Interviewer: The surface in question is a stretch of strands, with neighbouring loops and helices, on a KTSC domain-containing protein from Hyphomicrobiales. A nanobody covers it.

The target is: MADLLPEIEHSPLCGRVTRDDETVDVQIYRMANDDASWSLEVTDADGGSTVWTELFDTDQAAYAEFFRTLESEGIACFRQAPADAHLH

The starting nanobody is: DVQLVESGGGLVQPGGSLRLSCAASGFTFSIAEMSWFRQAPGKEREFIGAIVVSSGIPYYAVSEKGRFTISRDNSKNTLYLQMNSLRPEDTAVYYCAAADPSNKRVNRDTFDYWGQGTLVTVSS

Backbone model:
């Protein structure tokens, strides 16, 4: 039964990053048997996730994209409001 | 143009299980992400979780307690939501949503396409 569930490998580069008194959780992960590609997910303090649609060849490339985004757009770009105004 | 049609809703007793489906169709079938939301009466629409198509790996709202599992079949036309240990507070209209490939990154605010919803009622 447990062997039917996909296993997720998390990079040792995962961690919390604080900038300007805000903290986000950086998650870099892939399917356990997939040596090729990493996902990048950044979660704000309230649990809202931002996920890249493209994969990264290495966990270091994923972290570099997170850092590039942080530096160019500021940490507030990951902040999400409660989800009601965008629905129409 | 992408069309999303949810199905599998209905009446179920507390503690029960239900599997919802979302069939995606259209002339261009290029989607970056598919997701499930729900809206209970009198409440805001709530993100449940999503799958990024390139990875096939689901992610879930932090408030999700592990009772729901999102999957997508190999045909890449159908998204599923497996709901276990259902409670009366899970009663809601469940919506499928999808994000266009022009989105480099997605969050709960970036979904471009929405289904009409399927009603799930959990009551004894």
């Amino acid at each position: 039964m447990a062997d039917l569930l996909p296993e997720i490998e998390h990079s040792p580069l995962c961690g919390r990053v604080t900038r300007d008194d805000e903290t986000v959780d950086v998650q870099i992960y892939r399917m356990a048997n997939d040596d090729a590609s990493w996902s990048l997910e950044v979660t704000d303090a309230d649990g809202g996730s931002t996920v890249w649609t493209e994969l990264f060849d290495t966990d270091q490339a994923a972290y570099a994209e997170f850092f590039r985004t942080l530096e160019s757009e500021g940490i507030a770009c990951f902040r999400q409001a409660p989800a009601d105004a965008h629905l129409h | 143009d992408v069309q999303l049609v949810e199905s599998g809703g209905g009446l179920v007793q507390p503690g029960g299980s239900l599997r919802l489906s979302c069939a995606a169709s259209g002339f261009t079938f290029s989607i970056a992400e598919m997701s499930w939301f729900r809206q209970a009466p009198g409440k805001e629409r709530e993100f449940i979780g999503a799958i990024v198509v390139s990875s096939g790996i689901p992610y879930y709202a932090v408030s999700e307690k592990g009772r729901f599992t999102i999957s997508r079949d190999n045909s890449k036309n159908t998204l599923y939501l497996q709901m276990n240990s259902l409670r009366p507070e899970d009663t809601a209209v469940y919506y499928c949503a999808a994000a266009d490939p022009s989105n480099k990154r997605v969050n709960r605010d970036t979904f471009d396409y929405w289904g009409q919803g399927t009603l799930v009622t959990v009551s004894s």

How should we read the comparisons?

Designer: All structures and binding effects are computed, not measured. Each trial alters the binder and is compared with the working design, the best so far. Numbering is sequential along each chain, not by an antibody scheme.

Interviewer: Start in CDR3 with K to S at position 104 and R to K at position 105. Both original residues touch target W52, and they form salt bridges with target E65 and E73, respectively. How do you classify the variant?

Designer: As affinity-reducing, by prediction. K105 retains the bridge to target E73, but S104 keeps only its backbone hydrogen bonds to target T53. Losing lysine's reach may be the cost, though the two substitutions are not separated.

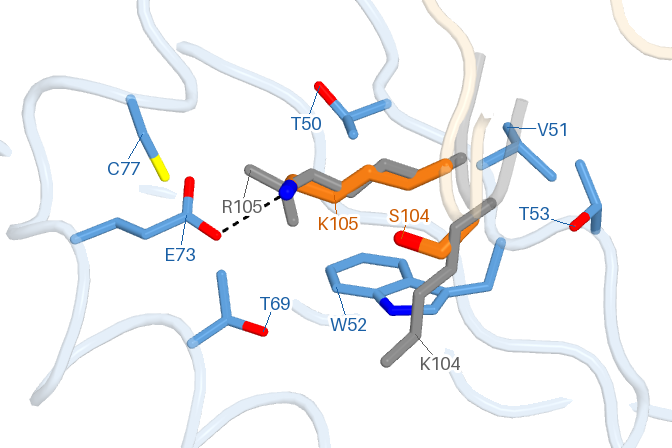
K to S at position 104 and R to K at position 105, with old side chains gray, new ones orange, and target residues, including W52 and E73, blue. Only one of the repeated predictions is pictured each time, with dashes for its possible hydrogen bonds; some don't hold up in repeat predictions, and the text doesn't count them.

Interviewer: What do you expect from S to A at position 54 with D to Y at position 109? In CDR2, S54 hydrogen-bonds to the target's T53 backbone and touches its L55. In CDR3, D109 has no steady partner.

Designer: Likely improved binding, and this becomes the working design. A54 gives up the hydrogen bond but still touches target L55, while Y109 lies against target Q80, A81 and P82. The ring plausibly supplies useful packing, although either substitution could contribute.

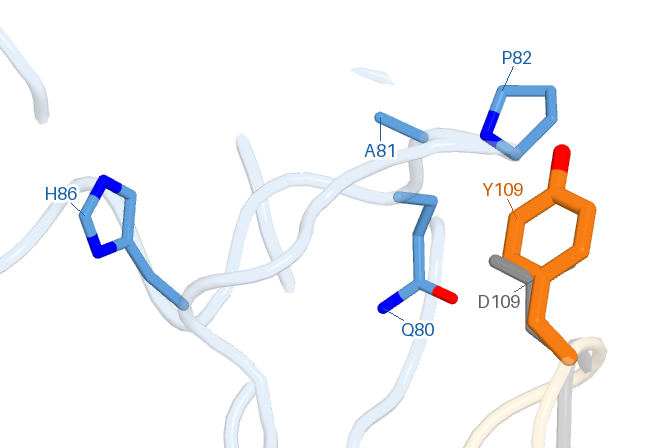
D to Y at position 109, beside target Q80, A81 and P82.

Interviewer: Predict the consequence of A to W at position 54, where alanine touches target L55.

Designer: Probably weaker engagement. Tryptophan finds no partner beyond L55, and binder V52 loses contact with target T53. The bulk may disturb the neighbouring fit.

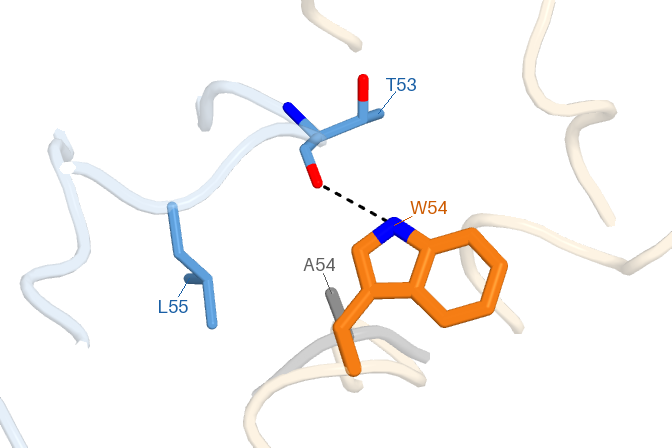
A to W at position 54, beside target T53 and L55.

Interviewer: How would you class T to S at position 110, a CDR3 residue without steady target contact?

Designer: Predicted to enhance affinity, so it is carried forward. Serine has no steady partner either, so contacts don't explain the gain. Removing a methyl group might let the loop settle more easily.

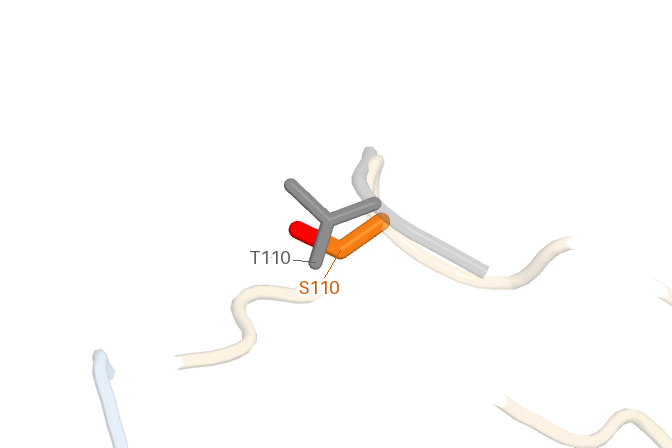
T to S at position 110, with no target residue close enough to draw.

Interviewer: What is expected of P to K at position 101 with D to T at position 112? Neither CDR3 residue holds on to the target.

Designer: Binding is likely improved, and both are kept. Neither new residue makes a lasting contact. Altered loop flexibility or charge could matter, but the cause is unresolved.

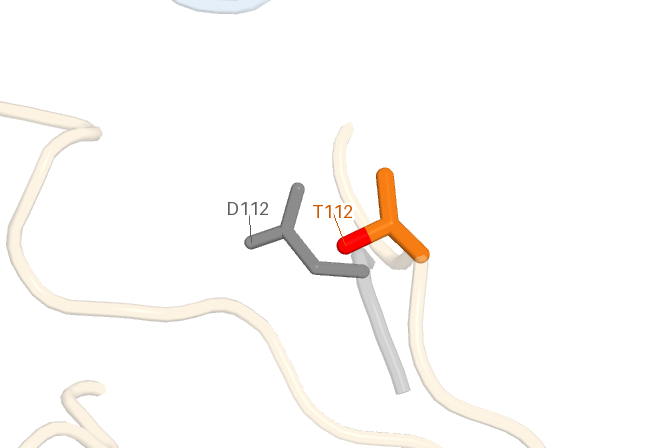
D to T at position 112, with no target residue close enough to draw.

Interviewer: What follows from E to A at position 33 with V to I at position 106? In CDR1, E33 grazes target V51 through T53, while V106 pairs backbone to backbone with target V51.

Designer: Probably no change in engagement, so neither is kept. A33 has no steady contact. I106 preserves the pairing and packs against target V51 and T53, but binder N107 loses its contacts with target T50 and Q80. Gains and losses may cancel.

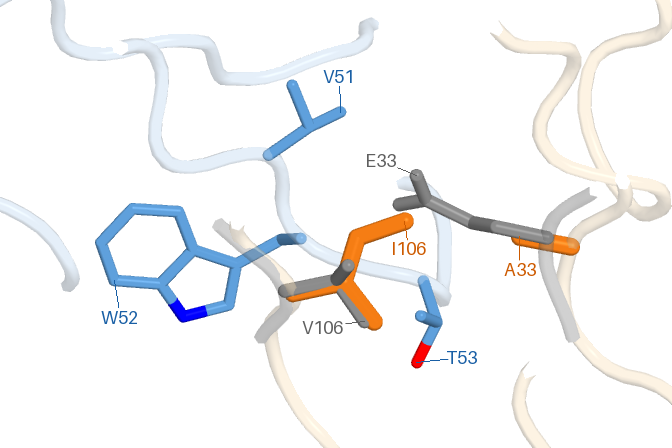
E to A at position 33 and V to I at position 106, near target V51, W52 and T53.

Interviewer: Classify V to I at position 106 alone, at that backbone link to target V51.

Designer: Neutral in the prediction, and valine stays. The hydrogen bond persists, presumably because it doesn't depend on an extra side-chain carbon.

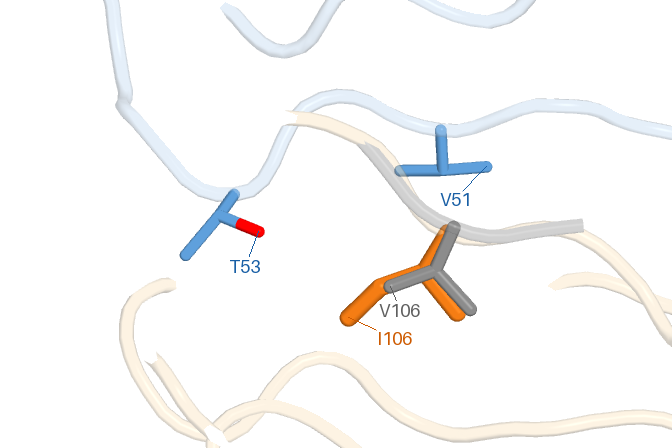
V to I at position 106, beside target V51 and T53.

Interviewer: Now pair V to I at position 106 with S to T at position 110, where serine skims target P82 and A85. Your expectation?

Designer: Likely severely impaired binding. The binder shifts, and although I106 meets target T53, binder A32 and I57 lose target T53 and I8, respectively. Since isoleucine alone is neutral, threonine or the combination seems responsible, matching the earlier preference for serine.

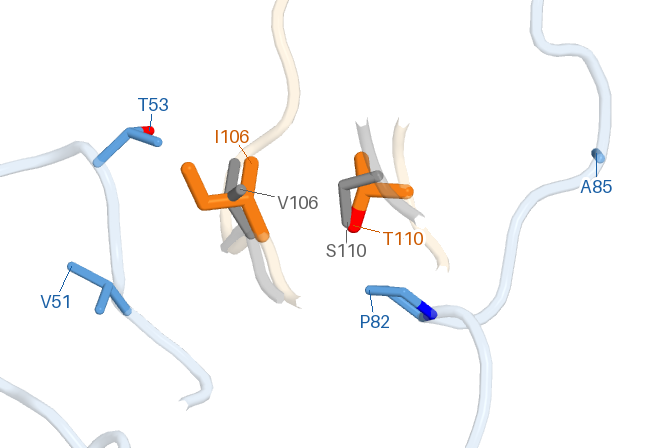
V to I at position 106 and S to T at position 110, with target V51, T53, P82 and A85.

Interviewer: What does S to Y at position 102 do? This CDR3 serine only brushes target D84 and L87.

Designer: Engagement probably doesn't change, so serine stays. Tyrosine reaches target H88, but that terminal residue may be too mobile to offer much.

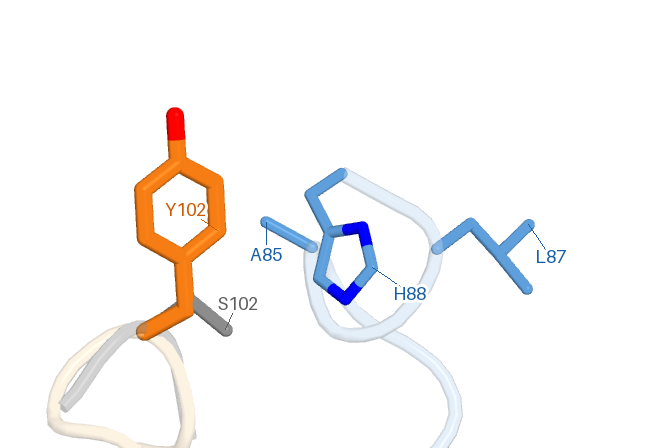
S to Y at position 102, near target A85, L87 and H88.

Interviewer: R108 in CDR3 forms a salt bridge with target D44. How do you classify R to P at position 108?

Designer: As strongly affinity-reducing in the model. The bridge disappears, proline scarcely reaches target Q80, and the binder moves. Both the lost charge and proline's constrained backbone could contribute.

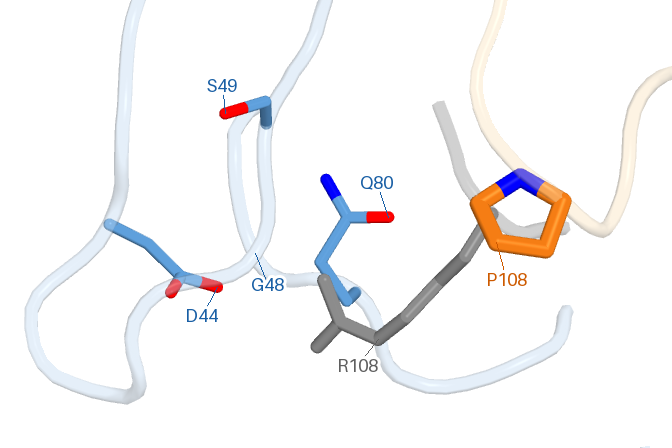
R to P at position 108, near target D44 and Q80.

Interviewer: Y59 in CDR2 rests on target E41, S49 and V51. What do you expect from Y to G at position 59?

Designer: Likely greatly impaired binding. Glycine holds none of those contacts, the binder repositions, and its I57 leaves target Y29 and R30. The ring appears to brace CDR2 across the strands.

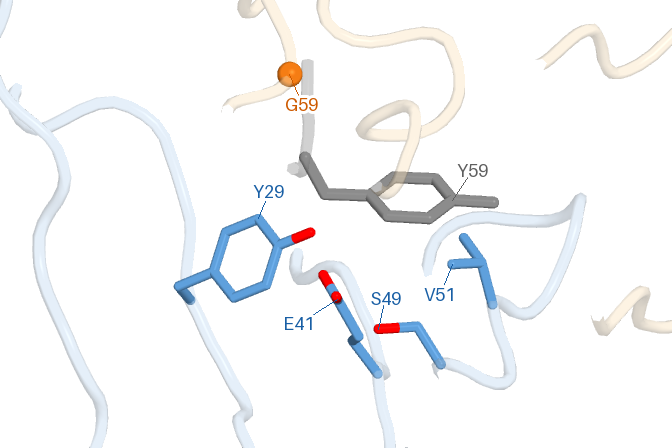
Y to G at position 59, beside target Y29, E41, S49 and V51.

Interviewer: Consider R to S at position 105 with R to G at position 108. The arginines pair with target E73 and D44, respectively, and R105 also lies against target T50, W52 and P82.

Designer: Probably far weaker engagement. No reliable bound arrangement emerges, so new contacts can't be described. Removing both charges likely deprives CDR3 of its anchors to these acidic residues.

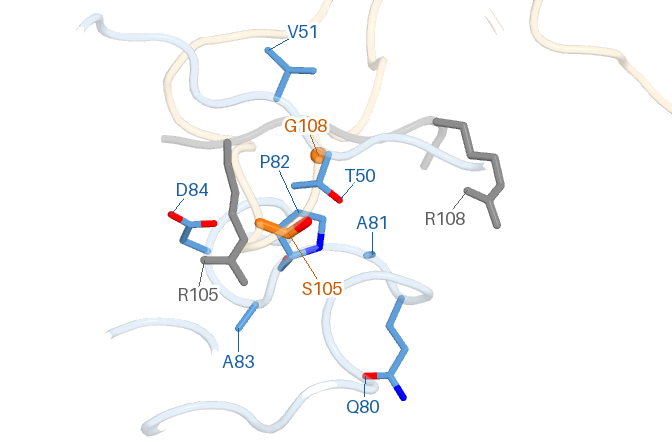
R to S at position 105 and R to G at position 108, overlaid on the working design's pose near target T50, Q80 and P82.

Interviewer: Classify V to L at position 106 with Y to G at position 109. Valine bonds to the target's V51 backbone, and tyrosine covers its Q80 and A81.

Designer: Predicted to reduce affinity sharply. L106 keeps the bond and touches target T53, but G109 merely grazes target H86. The binder shifts, and its N107 loses target Q80 and P82. I suspect the missing ring, though leucine may share the blame.

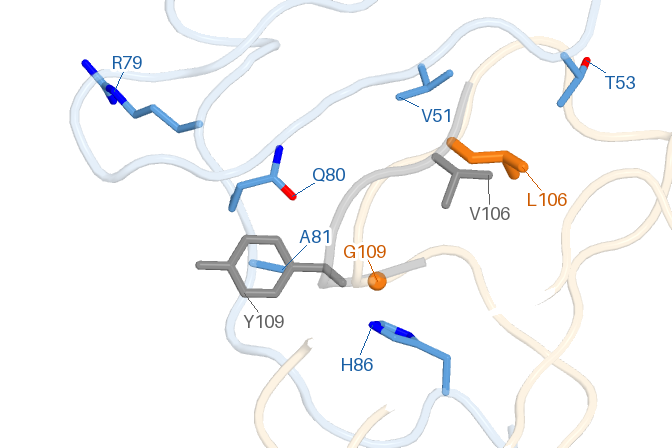
V to L at position 106 and Y to G at position 109, with target V51, T53, Q80 and A81.

Interviewer: What about K to R at position 104? In the working design, this lysine holds target T53 through backbone hydrogen bonds.

Designer: Likely comparable binding, so lysine remains. Arginine keeps those bonds and bridges to target E65, but also approaches the positive target R68. Repulsion may offset attraction.

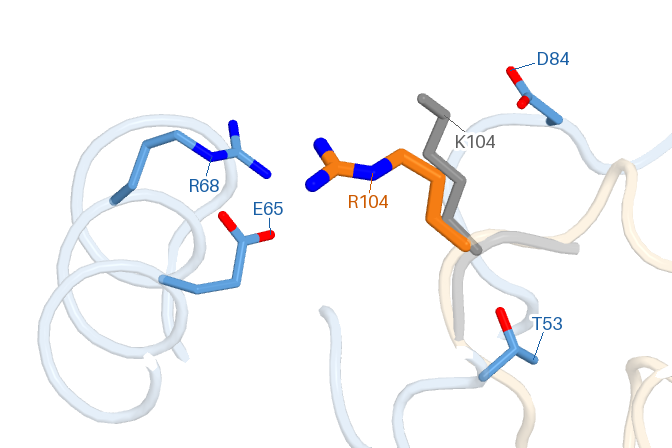
K to R at position 104, near target T53, E65 and R68.

Interviewer: Predict the effect of K to I at that same position 104, with N to W at position 107. N107 touches target T50 and P82 and hydrogen-bonds to the target's Q80 backbone.

Designer: Probably much weaker engagement. I104 keeps the backbone bonds, but W107 retains only target T50, and the binder is displaced. A large ring may not fit where a small amide bonds, although the lysine's loss could also matter.

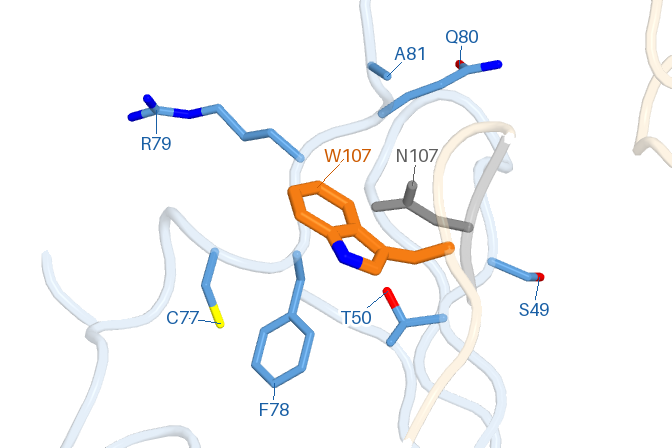
N to W at position 107, near target T50 and Q80.

Interviewer: How do you class V to I at position 106 with F to W at position 111? Valine has its backbone bond to target V51, and F111 in CDR3 has no steady target partner.

Designer: Computed as neutral, so the pair is set aside. I106 adds contact with target T53, W111 makes no steady contact, and binder Y109 gains a hydrogen bond to the target's R79 backbone. Extra contacts evidently don't guarantee a benefit.

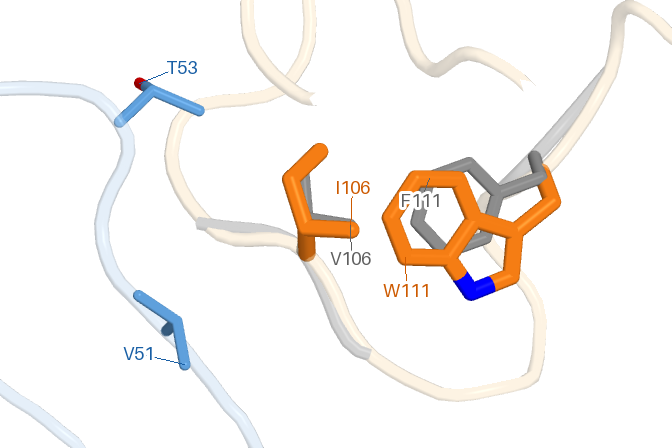
V to I at position 106 and F to W at position 111, with target V51 and T53.

Interviewer: What is expected from I to M at position 57 with S to T at position 102? I57 sits against target I8, Y29, R30 and M31, while S102 skims the target's tail.

Designer: Likely comparable binding, and neither is adopted. Methionine keeps all those partners except R30, and threonine still only brushes the tail. Another hydrophobic residue of similar size seems acceptable at position 57.

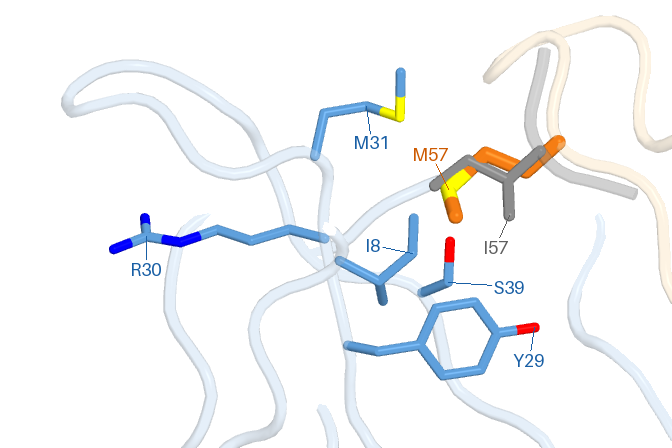
I to M at position 57, beside target I8, Y29, R30 and M31.

Interviewer: And F to W at position 111 alone, where phenylalanine lacks steady target contact?

Designer: Probably stronger engagement, and it joins the working design. W111 has no steady partner either, but binder E33 now packs against target T53, and Y109 bonds to the target's R79 backbone. The larger ring may support the loop indirectly. The benefit is absent alongside I106, so these effects don't appear to add simply.

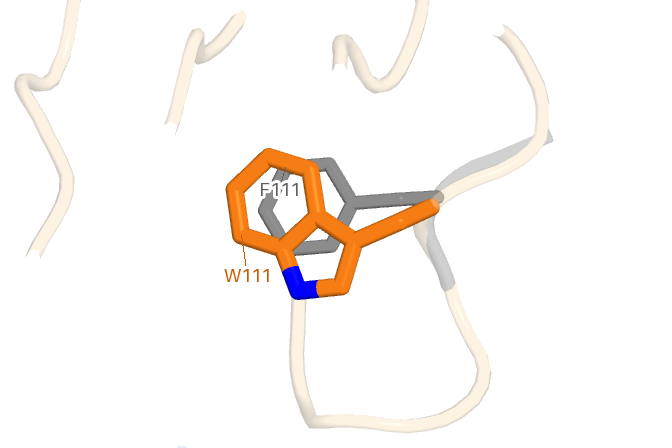
F to W at position 111, with no target residue close enough to draw.

Interviewer: Classify E to V at position 33 with R to S at position 108. E33 touches target T53, and R108 bridges to target D44.

Designer: Affinity-reducing, by prediction. V33 still meets target T53, and S108 hydrogen-bonds to target Q80, but the bridge is gone and binder A32 and A54 lose their packing. As with the other variants lacking R108, the missing charge is a plausible cause, though it isn't isolated here.

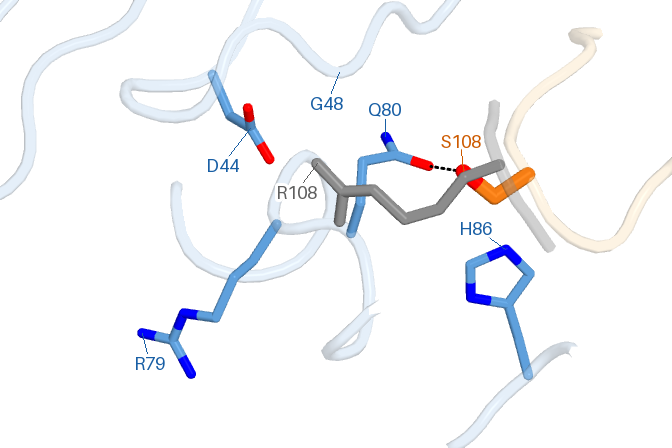
R to S at position 108, near target D44 and Q80.

Interviewer: Which design comes out best overall?

Designer: The one carrying S to A at position 54, P to K at 101, D to Y at 109, T to S at 110, F to W at 111 and D to T at 112. Its predicted binding is far better than the start's, with a confidently modelled interface.

Its sequence is: DVQLVESGGGLVQPGGSLRLSCAASGFTFSIAEMSWFRQAPGKEREFIGAIVVASGIPYYAVSEKGRFTISRDNSKNTLYLQMNSLRPEDTAVYYCAAADKSNKRVNRYSWTYWGQGTLVTVSS

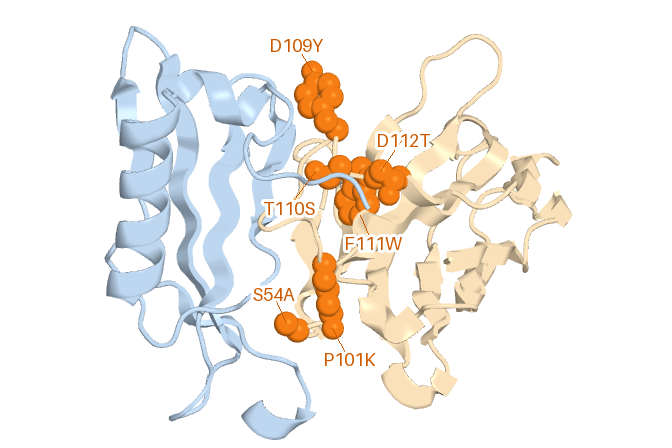
The final complex, with the target pale blue, the binder pale orange and side chains that differ from the start as orange spheres.

Interviewer: What does this target want from a binder?

Designer: The predictions favor a CDR3 whose backbone, at positions 104 and 106, pairs with target T53 and V51. Long, positive side chains at 104, 105 and 108 meet target E65, E73 and D44, while a small amide at 107 and an aromatic ring at 109 hold the target loop around Q80. In CDR2, they favor a small residue at 54, a hydrophobic one at 57 and tyrosine at 59. Away from direct contact, they prefer serine at 110 and tryptophan at 111, with valine kept at 106.

They disfavor stripping the ring from 59, putting proline at 108 or adding bulk at 54. Paired substitutions also warn against glycine at 109, tryptophan at 107 and removing both arginines.